The binder covers a patch of the target made of one face of a helix, a neighbouring loop, and the end of a nearby strand. The target is a chemotaxis phosphatase CheX-like domain-containing protein from Selenomonas, possibly just one domain of it, and the binder is a nanobody. All structures and binding outcomes here are computed, not measured.

Target: MNAFYTSYTETFLSGLADYAHLRAGIDKESSTTQYITISQRLDENGRPLIVGLSASVDAFYVLASGYSGVSLDGMDELAVDAVGELFNVINGHFSSHMRAQGHAVSIIDPPRHHHGAVVPPTAEFSLPLTSPAGSLCLMAAREEFLNAHEH

Starting nanobody: DVQLVESGGGSVQAGGSLRLSCAASGKVYLIFTMGWFRQAPGKEREGVAAGVFNFDTTYYADSVKGRFTVSLDNAENTVYLQMNSLKPEDTALYYCAATPSSSADVFDPDDYDYWGQGTQVTVSS

Computed backbone of the complex, before any changes:
């Protein structure tokens, strides 16, 4: 894993711990039982960088509830908003951290979501994660891999 | 980075007990699995016990099962090794180790990324 994605991974794991109160471990094997996939468009030195997070159903609600500070179990609209905001906050910290080191990274668009597993066909980075709540996967690609939906 | 500091080592008579502690600091979110290893003079480092933060899962080498207990304090990022019924064969330098990996072989030292300096345990006959 190169230094750029090492920094992203550390920022993501730190954000999970700080903002969602969930400690995740790095897994060698990916899972295909993801309930939701979230993506966000960033720019890295003028190049598109689409980062993604997928989560199993139990991990999704634990992230949403941990971030919001209240149970959002079964409350899909609020839970999606909470996990989207969590991901946006983490990506904001990553962007700020990289810019402070002279590496131009910025957020371009708000997060998107898709119910179900979506794997980018040309992923540049894919990191399976496990947690007490279930599986996660952190991803990055150079092209958007979620369909735009009206919200 | 992650820093690990062991404590609680010392000298004890055979049949006695000791409790080792390992406190983690720094980027503690990089710790998913913590393990205890030991190395006697002239021997290779061997896995003793391990635990996973936020899980009830613990692992023990056959030579220590029933005598040693590992426990974790998630709030303090600390792992403990309670060692009971100590034998002269338990004499070694004990190391705490940590990894962000959830798929580590818990007894393989090559699967651990962060290491403490070690604490000496001496068990006399």
């Amino acid at each position: 894993m190169n230094a750029f994605y090492t920094s992203y991974t550390e920022t993501f794991l730190s954000g999970l711990a700080d903002y969602a109160h969930l400690r995740a471990g790095i897994d060698k094997e990916s899972s295909t039982t993801q309930y939701i996939t979230i993506s966000q468009r960033l720019d890295e030195n003028g190049r598109p960088l689409i980062v993604g997070l997928s989560a199993s159903v139990d991990a999704f609600y634990v992230l949403a509830s941990g971030y919001s500070g209240v149970s959002l179990d079964g409350m899909d609209e609020l839970a999606v908003d909470a996990v989207g905001e969590l991901f946006n906050v983490i990506n904001g910290h990553f962007s700020s951290h990289m810019r402070a080191q002279g590496h131009a990274v910025s957020i371009i668009d708000p997060p998107r979501h898709h119910h179900g597993a979506v794997v980018p066909p040309t992923a540049e980075f894919s990191l399976p994660l496990t947690s007490p709540a279930g599986s996660l996967c952190l991803m990055a690609a150079r092209e958007e891999f979620l369909n735009a939906h009206e919200h | 980075d992650v820093q690990l500091v062991e404590s609680g080592g010392g000298s004890v008579q055979a049949g006695g007990s000791l409790r080792l502690s390992c406190a983690a600091s720094g980027k503690v979110y990089l710790i998913f699995t913590m393990g205890w290893f030991r190395q006697a003079p002239g021997k290779e480092r061997e896995g003793v016990a391990a635990g996973v933060f936020n899980f009830d899962t613990t692992y023990y080498a056959d030579s220590v099962k029933g005598r040693f207990t590992v426990s974790l304090d998630n709030a303090e990022n600390t792992v403990y090794l309670q060692m009971n019924s100590l034998k002269p064969e338990d004499t070694a330098l004990y190391y705490c180790a940590a990894t962000p990996s959830s798929s580590a072989d818990v007894f393989d030292p090559d699967d651990y990324d962060y290491w403490g300096q070690g604490t000496q345990v001496t068990v006399s006959s």

Numbering is sequential along each chain rather than by an antibody scheme. The helix face includes target residues Glu10, Leu13 and Ser14, the loop runs from Arg23 to Lys28, and the strand carries Thr130 and Ser131, followed by Pro132. Every substitution is in the binder, and each mutant is compared with the baseline, the best design so far.

## Mutant 1: positions 29 and 31

Judged against the baseline, changing tyrosine 29 to leucine and isoleucine 31 to tyrosine confers greatly diminished predicted binding. In CDR1, Tyr29 lies against the target's helix, and Ile31 makes a backbone hydrogen bond to target Arg23. The mutant cannot be placed reliably, and either substitution could be responsible.

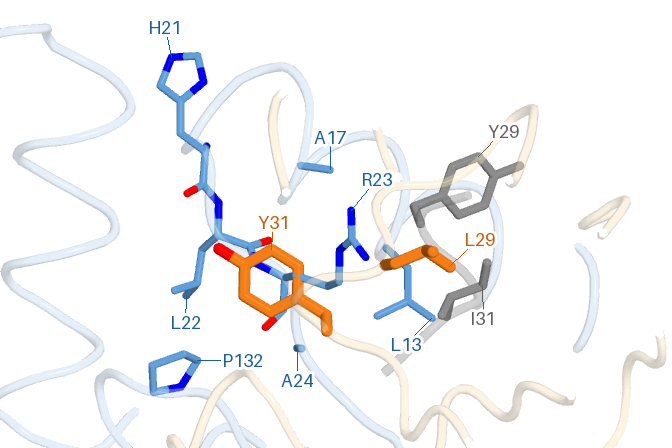
Tyrosine 29 to leucine and isoleucine 31 to tyrosine, laid onto the baseline pose, with old side chains gray, new ones orange and target residues, including Leu13 and Arg23, blue. These views use one predicted model apiece and draw its polar contacts as dashes; the text goes by what most predictions agree on, which may be fewer bonds.

## Mutant 2: position 102

If the binder takes on serine 102 to alanine, its engagement will likely be enhanced. This CDR3 residue keeps its backbone pairing with target Ile26 and its contact with Gly25, but gives up another hydrogen bond to Ile26 and contact with Thr130. Perhaps the hydroxyl does not repay the cost of shedding water. Ala102 joins the baseline.

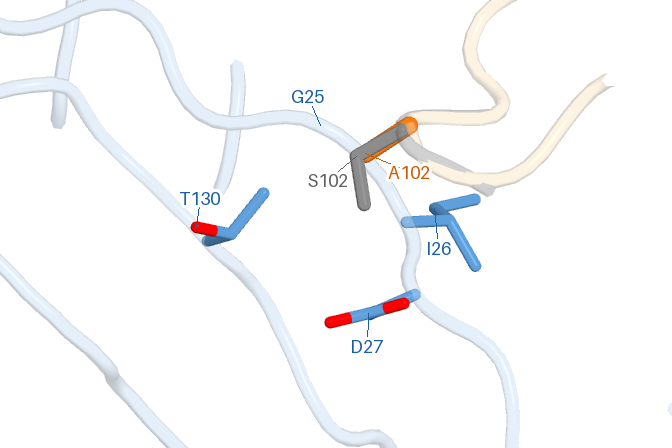
Serine 102 to alanine, with target Gly25, Ile26 and Thr130.

## Mutant 3: position 32

With phenylalanine 32 to aspartate in place, the binder is predicted to underperform the baseline badly. Phe32, in CDR1, rests on target Ala24, Gly25 and Thr130, whereas the mutant has no dependable pose. A small charged group is probably a poor replacement for a ring covering these small residues.

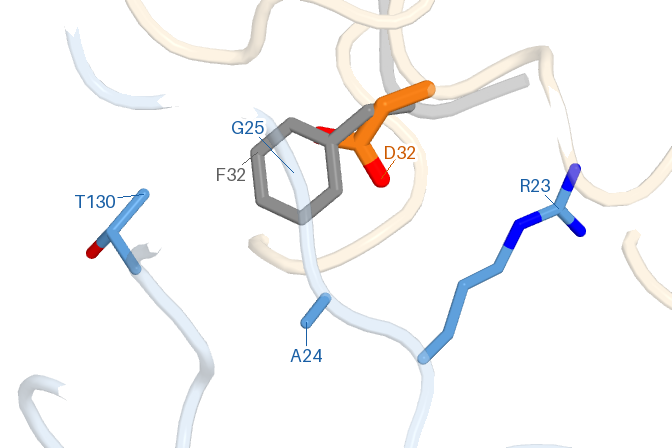
Phenylalanine 32 to aspartate, with target Ala24, Gly25 and Thr130.

## Mutant 4: positions 31 and 32

Changing isoleucine 31 to tryptophan and phenylalanine 32 to tyrosine sharply diminishes predicted binding. Both original residues meet the target's loop, and no trustworthy pose emerges once they are enlarged. Crowding is plausible, though the effects cannot be separated.

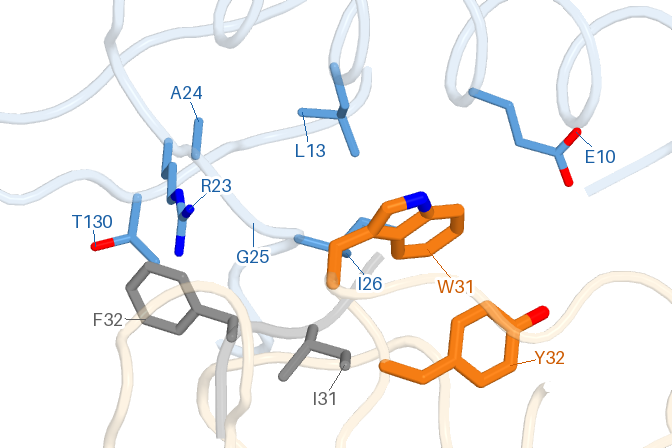
Isoleucine 31 to tryptophan and phenylalanine 32 to tyrosine, with target Arg23, Ala24 and Gly25.

## Mutant 5: positions 27 and 103

If the binder takes on lysine 27 to serine and serine 103 to phenylalanine, engagement will likely be impaired. Its CDR1 loses the salt bridge to target Glu10, and its Tyr29 shifts from Leu13 to Ala17 on the helix. In CDR3, Phe103 extends serine's contact with target Lys28 to Ile26 and Asp27. That extra packing may not offset the lost charge pair.

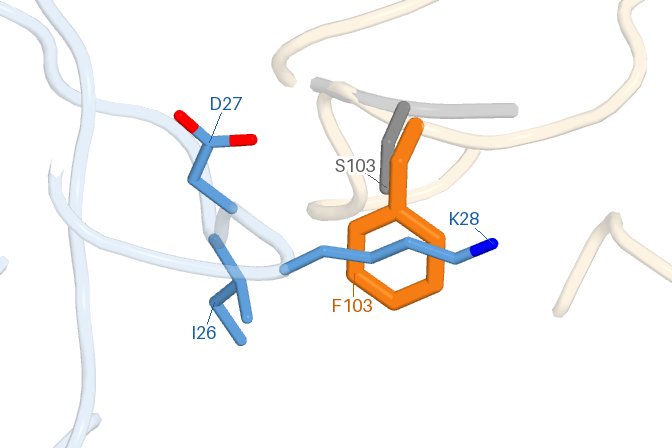
Serine 103 to phenylalanine, with target Ile26, Asp27 and Lys28.

## Mutant 6: positions 54 and 103

With asparagine 54 to glycine and serine 103 to aspartate in place, the binder is predicted to outperform the baseline. In CDR2, Asn54 has no stable target contact, and Gly54 only grazes target Pro132. Asp103 still rests on target Lys28 and adds a hydrogen bond to its backbone, despite sitting near the like-charged Asp27. That bond or glycine's flexibility may help, and both substitutions carry forward.

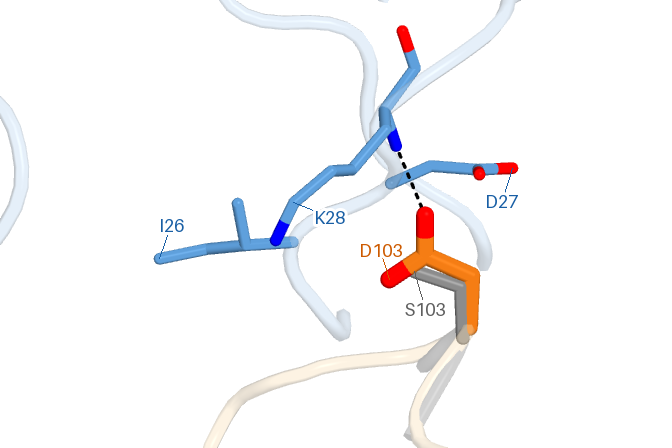
Serine 103 to aspartate, with target Asp27 and Lys28.

## Mutant 7: position 32

Judged against the baseline, phenylalanine 32 to serine confers much weaker predicted binding. Where the ring spans target Ala24, Gly25 and Thr130, serine only brushes Gly25, probably leaving the patch uncovered.

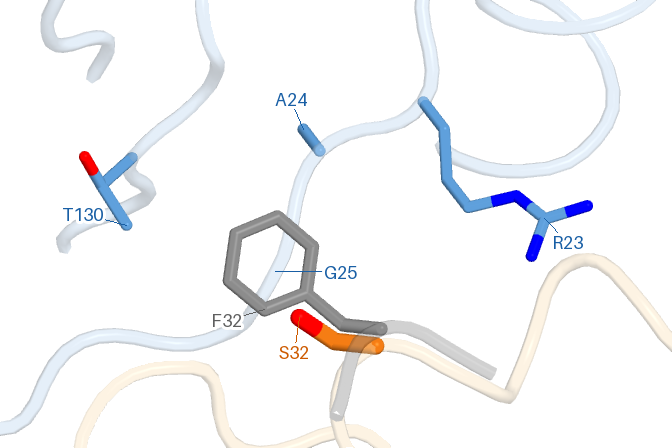
Phenylalanine 32 to serine, with target Ala24, Gly25 and Thr130.

## Mutant 8: position 30

With the change of leucine 30 to valine, engagement will likely be severely impaired. Leu30, in CDR1, lightly touches target Glu10 and Leu13. Valine presses on both, while the binder's Tyr29 leaves them for Ala17. Changing the shape here may disturb how CDR1 sits on the helix.

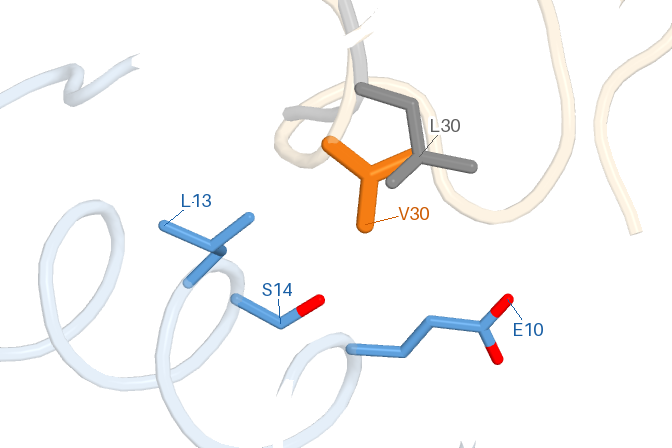
Leucine 30 to valine, with target Glu10 and Leu13.

## Mutant 9: position 30

With leucine 30 to phenylalanine in place, the binder is expected to fall far below the baseline. The ring lies against target Thr9, Glu10 and Leu13, and the binder's Lys27 gains packing on Glu10. These added contacts do not explain the decline.

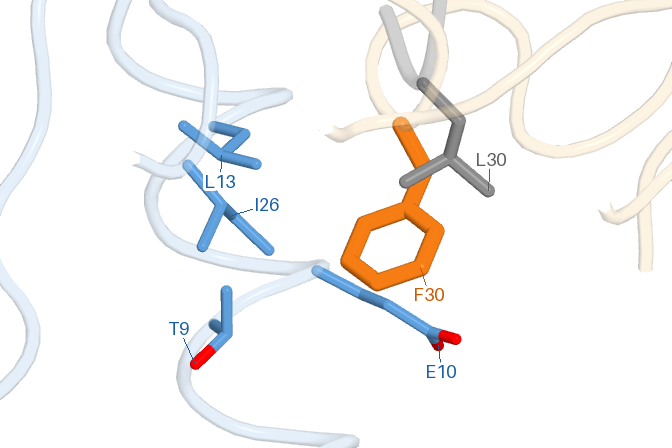
Leucine 30 to phenylalanine, with target Thr9, Glu10 and Leu13.

## Mutant 10: position 54

Glycine 54 to isoleucine greatly diminishes predicted binding. A glancing contact with target Pro132 becomes packing on Pro132 and Arg23. Contacts alone do not account for the loss, but a branched side chain may restrict the CDR2 backbone.

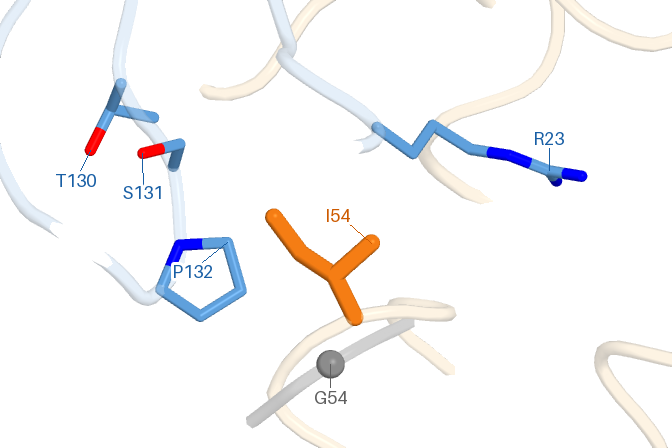
Glycine 54 to isoleucine, with target Arg23 and Pro132.

## Mutant 11: positions 55 and 102

If the binder takes on phenylalanine 55 to valine and alanine 102 to lysine, engagement will likely suffer heavily. In CDR2, Val55 keeps target Pro132 but loses Ser131. Lys102 retains the backbone pairing with target Ile26, trades Gly25 for Asp27 and Thr130, and forms a salt bridge with Asp27. Lost ring coverage or lysine's bulk could outweigh that bridge.

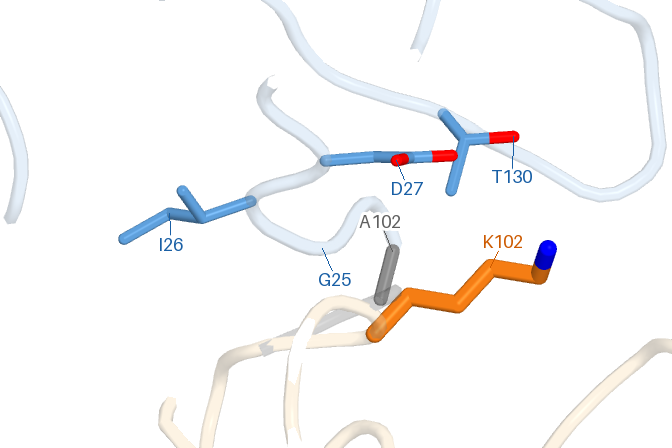
Alanine 102 to lysine, with target Gly25, Ile26, Asp27 and Thr130.

## Mutant 12: positions 30 and 100

With leucine 30 to alanine and proline 100 to arginine in place, the binder is predicted to trail the baseline badly. Leu30 skims the target's helix, while Pro100, in CDR3, rests on target Ile26 and pairs with its backbone. The mutant's pose is uncertain, and either lost nonpolar surface or lost rigidity might matter.

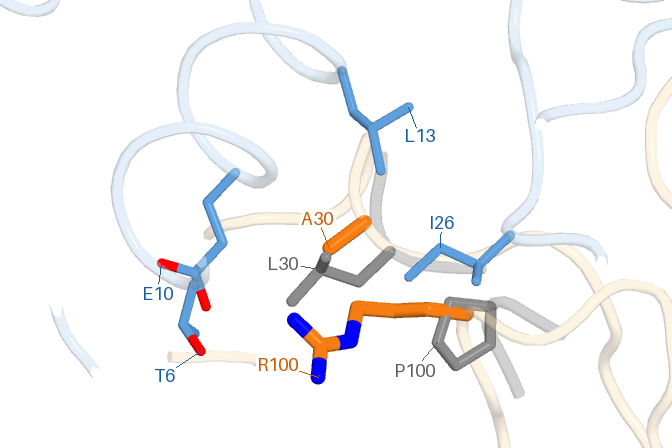
Leucine 30 to alanine and proline 100 to arginine, with target Glu10, Leu13 and Ile26.

## Mutant 13: position 32

Judged against the baseline, phenylalanine 32 to histidine confers far poorer predicted binding. Histidine keeps target Gly25 but loses Ala24 and Thr130, and the binder's Ala102 also slips off Gly25. A smaller, more polar ring seems insufficient.

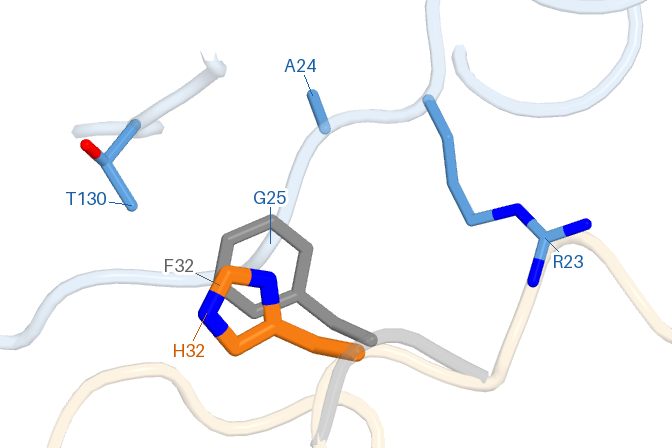
Phenylalanine 32 to histidine, with target Ala24, Gly25 and Thr130.

## Mutant 14: position 32

If phenylalanine 32 changes to asparagine, engagement will likely be greatly impaired. The ring's seat on the target's loop gives way to no reliable pose. Asparagine is neutral, so aspartate's charge is probably not the whole problem at this position.

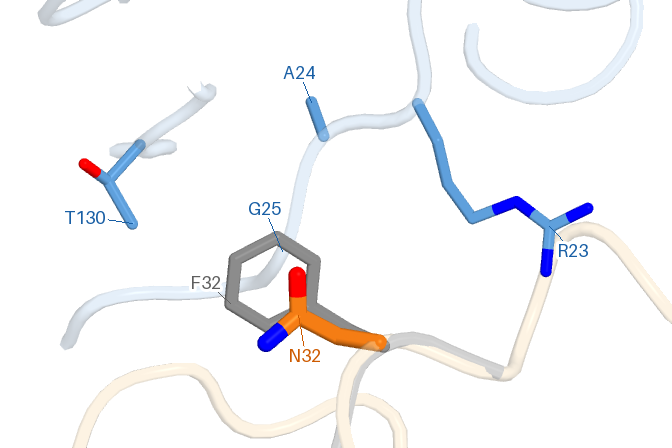
Phenylalanine 32 to asparagine, with target Ala24, Gly25 and Thr130.

## Mutant 15: positions 28 and 29

With valine 28 to threonine and tyrosine 29 to phenylalanine in place, the binder is predicted to surpass the baseline. In CDR1, Val28 hardly reaches target Arg23, whereas Thr28 makes a backbone hydrogen bond to it. Phe29 preserves tyrosine's packing on target Glu10, Leu13 and Ser14, suggesting that the hydroxyl is dispensable. Either substitution may supply the gain, and both are kept.

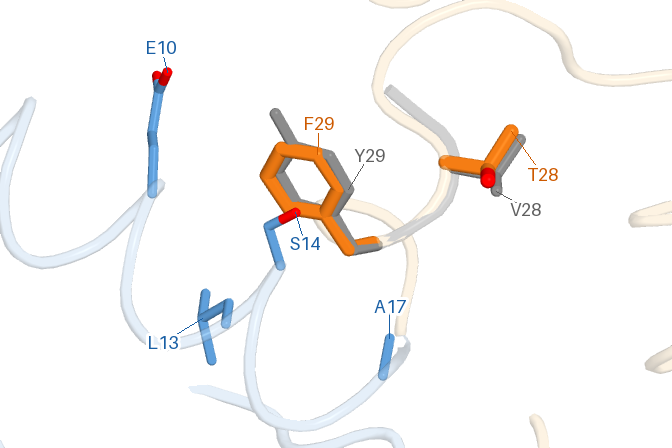
Valine 28 to threonine and tyrosine 29 to phenylalanine, with target Glu10, Leu13 and Ser14.

## Mutant 16: positions 54 and 55

Changing glycine 54 to isoleucine and phenylalanine 55 to tyrosine steeply lowers predicted binding. Ile54 again meets target Arg23 and Pro132. Tyr55 keeps the ring's contacts with target Ser131 and Pro132 and adds a hydrogen bond to the Ser131 backbone. Since Ile54 alone gives a large predicted loss, tyrosine's own effect remains unknown.

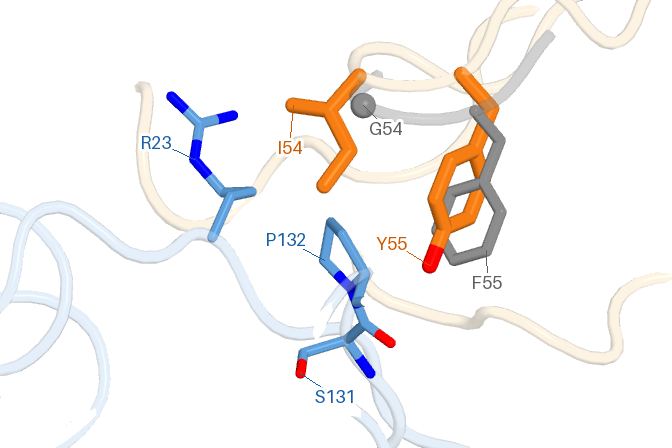
Glycine 54 to isoleucine and phenylalanine 55 to tyrosine, with target Arg23, Ser131 and Pro132.

## Mutant 17: positions 100 and 101

If the binder takes on proline 100 to leucine and serine 101 to lysine, engagement will likely be impaired. Leu100 keeps proline's contacts with target Ile26 and also reaches Leu13, while Lys101, like serine, only grazes Ile26. The contacts offer no explanation, but proline may help hold CDR3 in shape.

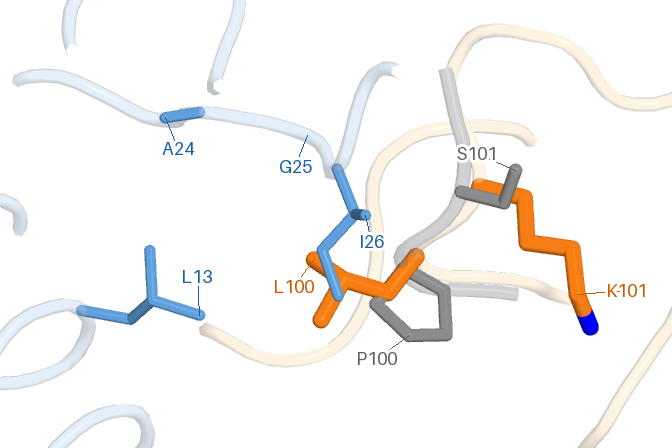
Proline 100 to leucine and serine 101 to lysine, with target Leu13 and Ile26.

## Mutant 18: position 29

With phenylalanine 29 to asparagine in place, the binder is expected to underperform the baseline by a wide margin. Asparagine keeps target Ser14 but leaves Glu10 and Leu13 for Ala17 and a hydrogen bond to Asp18, while the binder's Leu30 settles on Leu13. These contacts apparently cannot replace a broad ring against the helix.

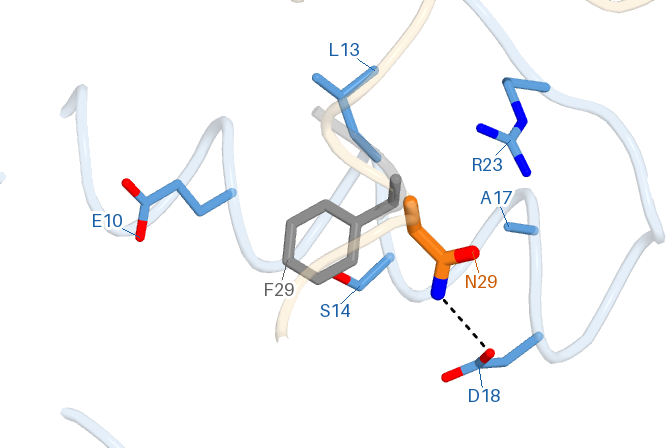
Phenylalanine 29 to asparagine, with target Glu10, Leu13, Ser14, Ala17 and Asp18.

## The resulting design

The best design overall is mutant 15, which carries Thr28, Phe29, Gly54, Ala102 and Asp103. It is predicted to bind far better than the starting nanobody, with a confidently modelled interface.

Final nanobody: DVQLVESGGGSVQAGGSLRLSCAASGKTFLIFTMGWFRQAPGKEREGVAAGVFGFDTTYYADSVKGRFTVSLDNAENTVYLQMNSLKPEDTALYYCAATPSADADVFDPDDYDYWGQGTQVTVSS

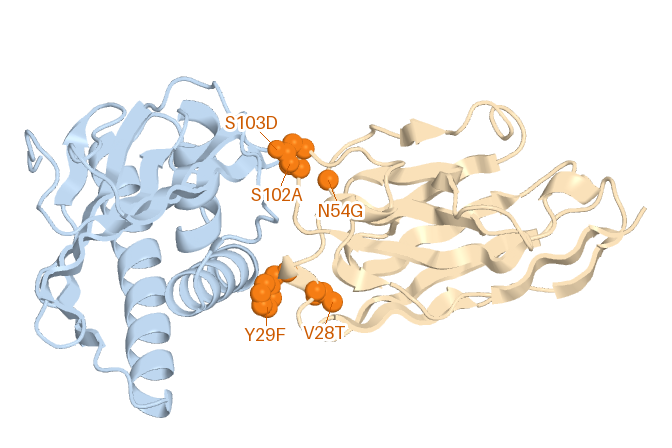
The whole final complex, with the target pale blue, the binder pale orange and side chains that differ from the start as orange spheres.

## What the target wants

Against the target's helix, the predictions favor an aromatic ring at binder position 29 and leucine at 30, probably helped by Lys27 pairing with target Glu10. Over target Ala24 and Gly25, they strongly favor phenylalanine at binder position 32. Target Arg23 is held by the binder's Thr28, Ile31, Phe32, Phe53 and framework Asn77, while binder Phe55 covers target Ser131 and Pro132.

In CDR3, the predictions favor keeping the backbone pairing with target Ile26, with alanine at 102 and, less certainly, proline at 100. The binder's Thr28, Phe29, Gly54 and Asp103 are favored as members of pairs, so their individual benefits remain unresolved.

The predictions argue against smaller polar residues at binder positions 29 and 32, valine or phenylalanine at 30, isoleucine at 54 and, tentatively, large aromatics at 31. Added contacts often accompany poorer predicted binding here, so preserving the fit of the existing rings and backbone looks more promising than filling space.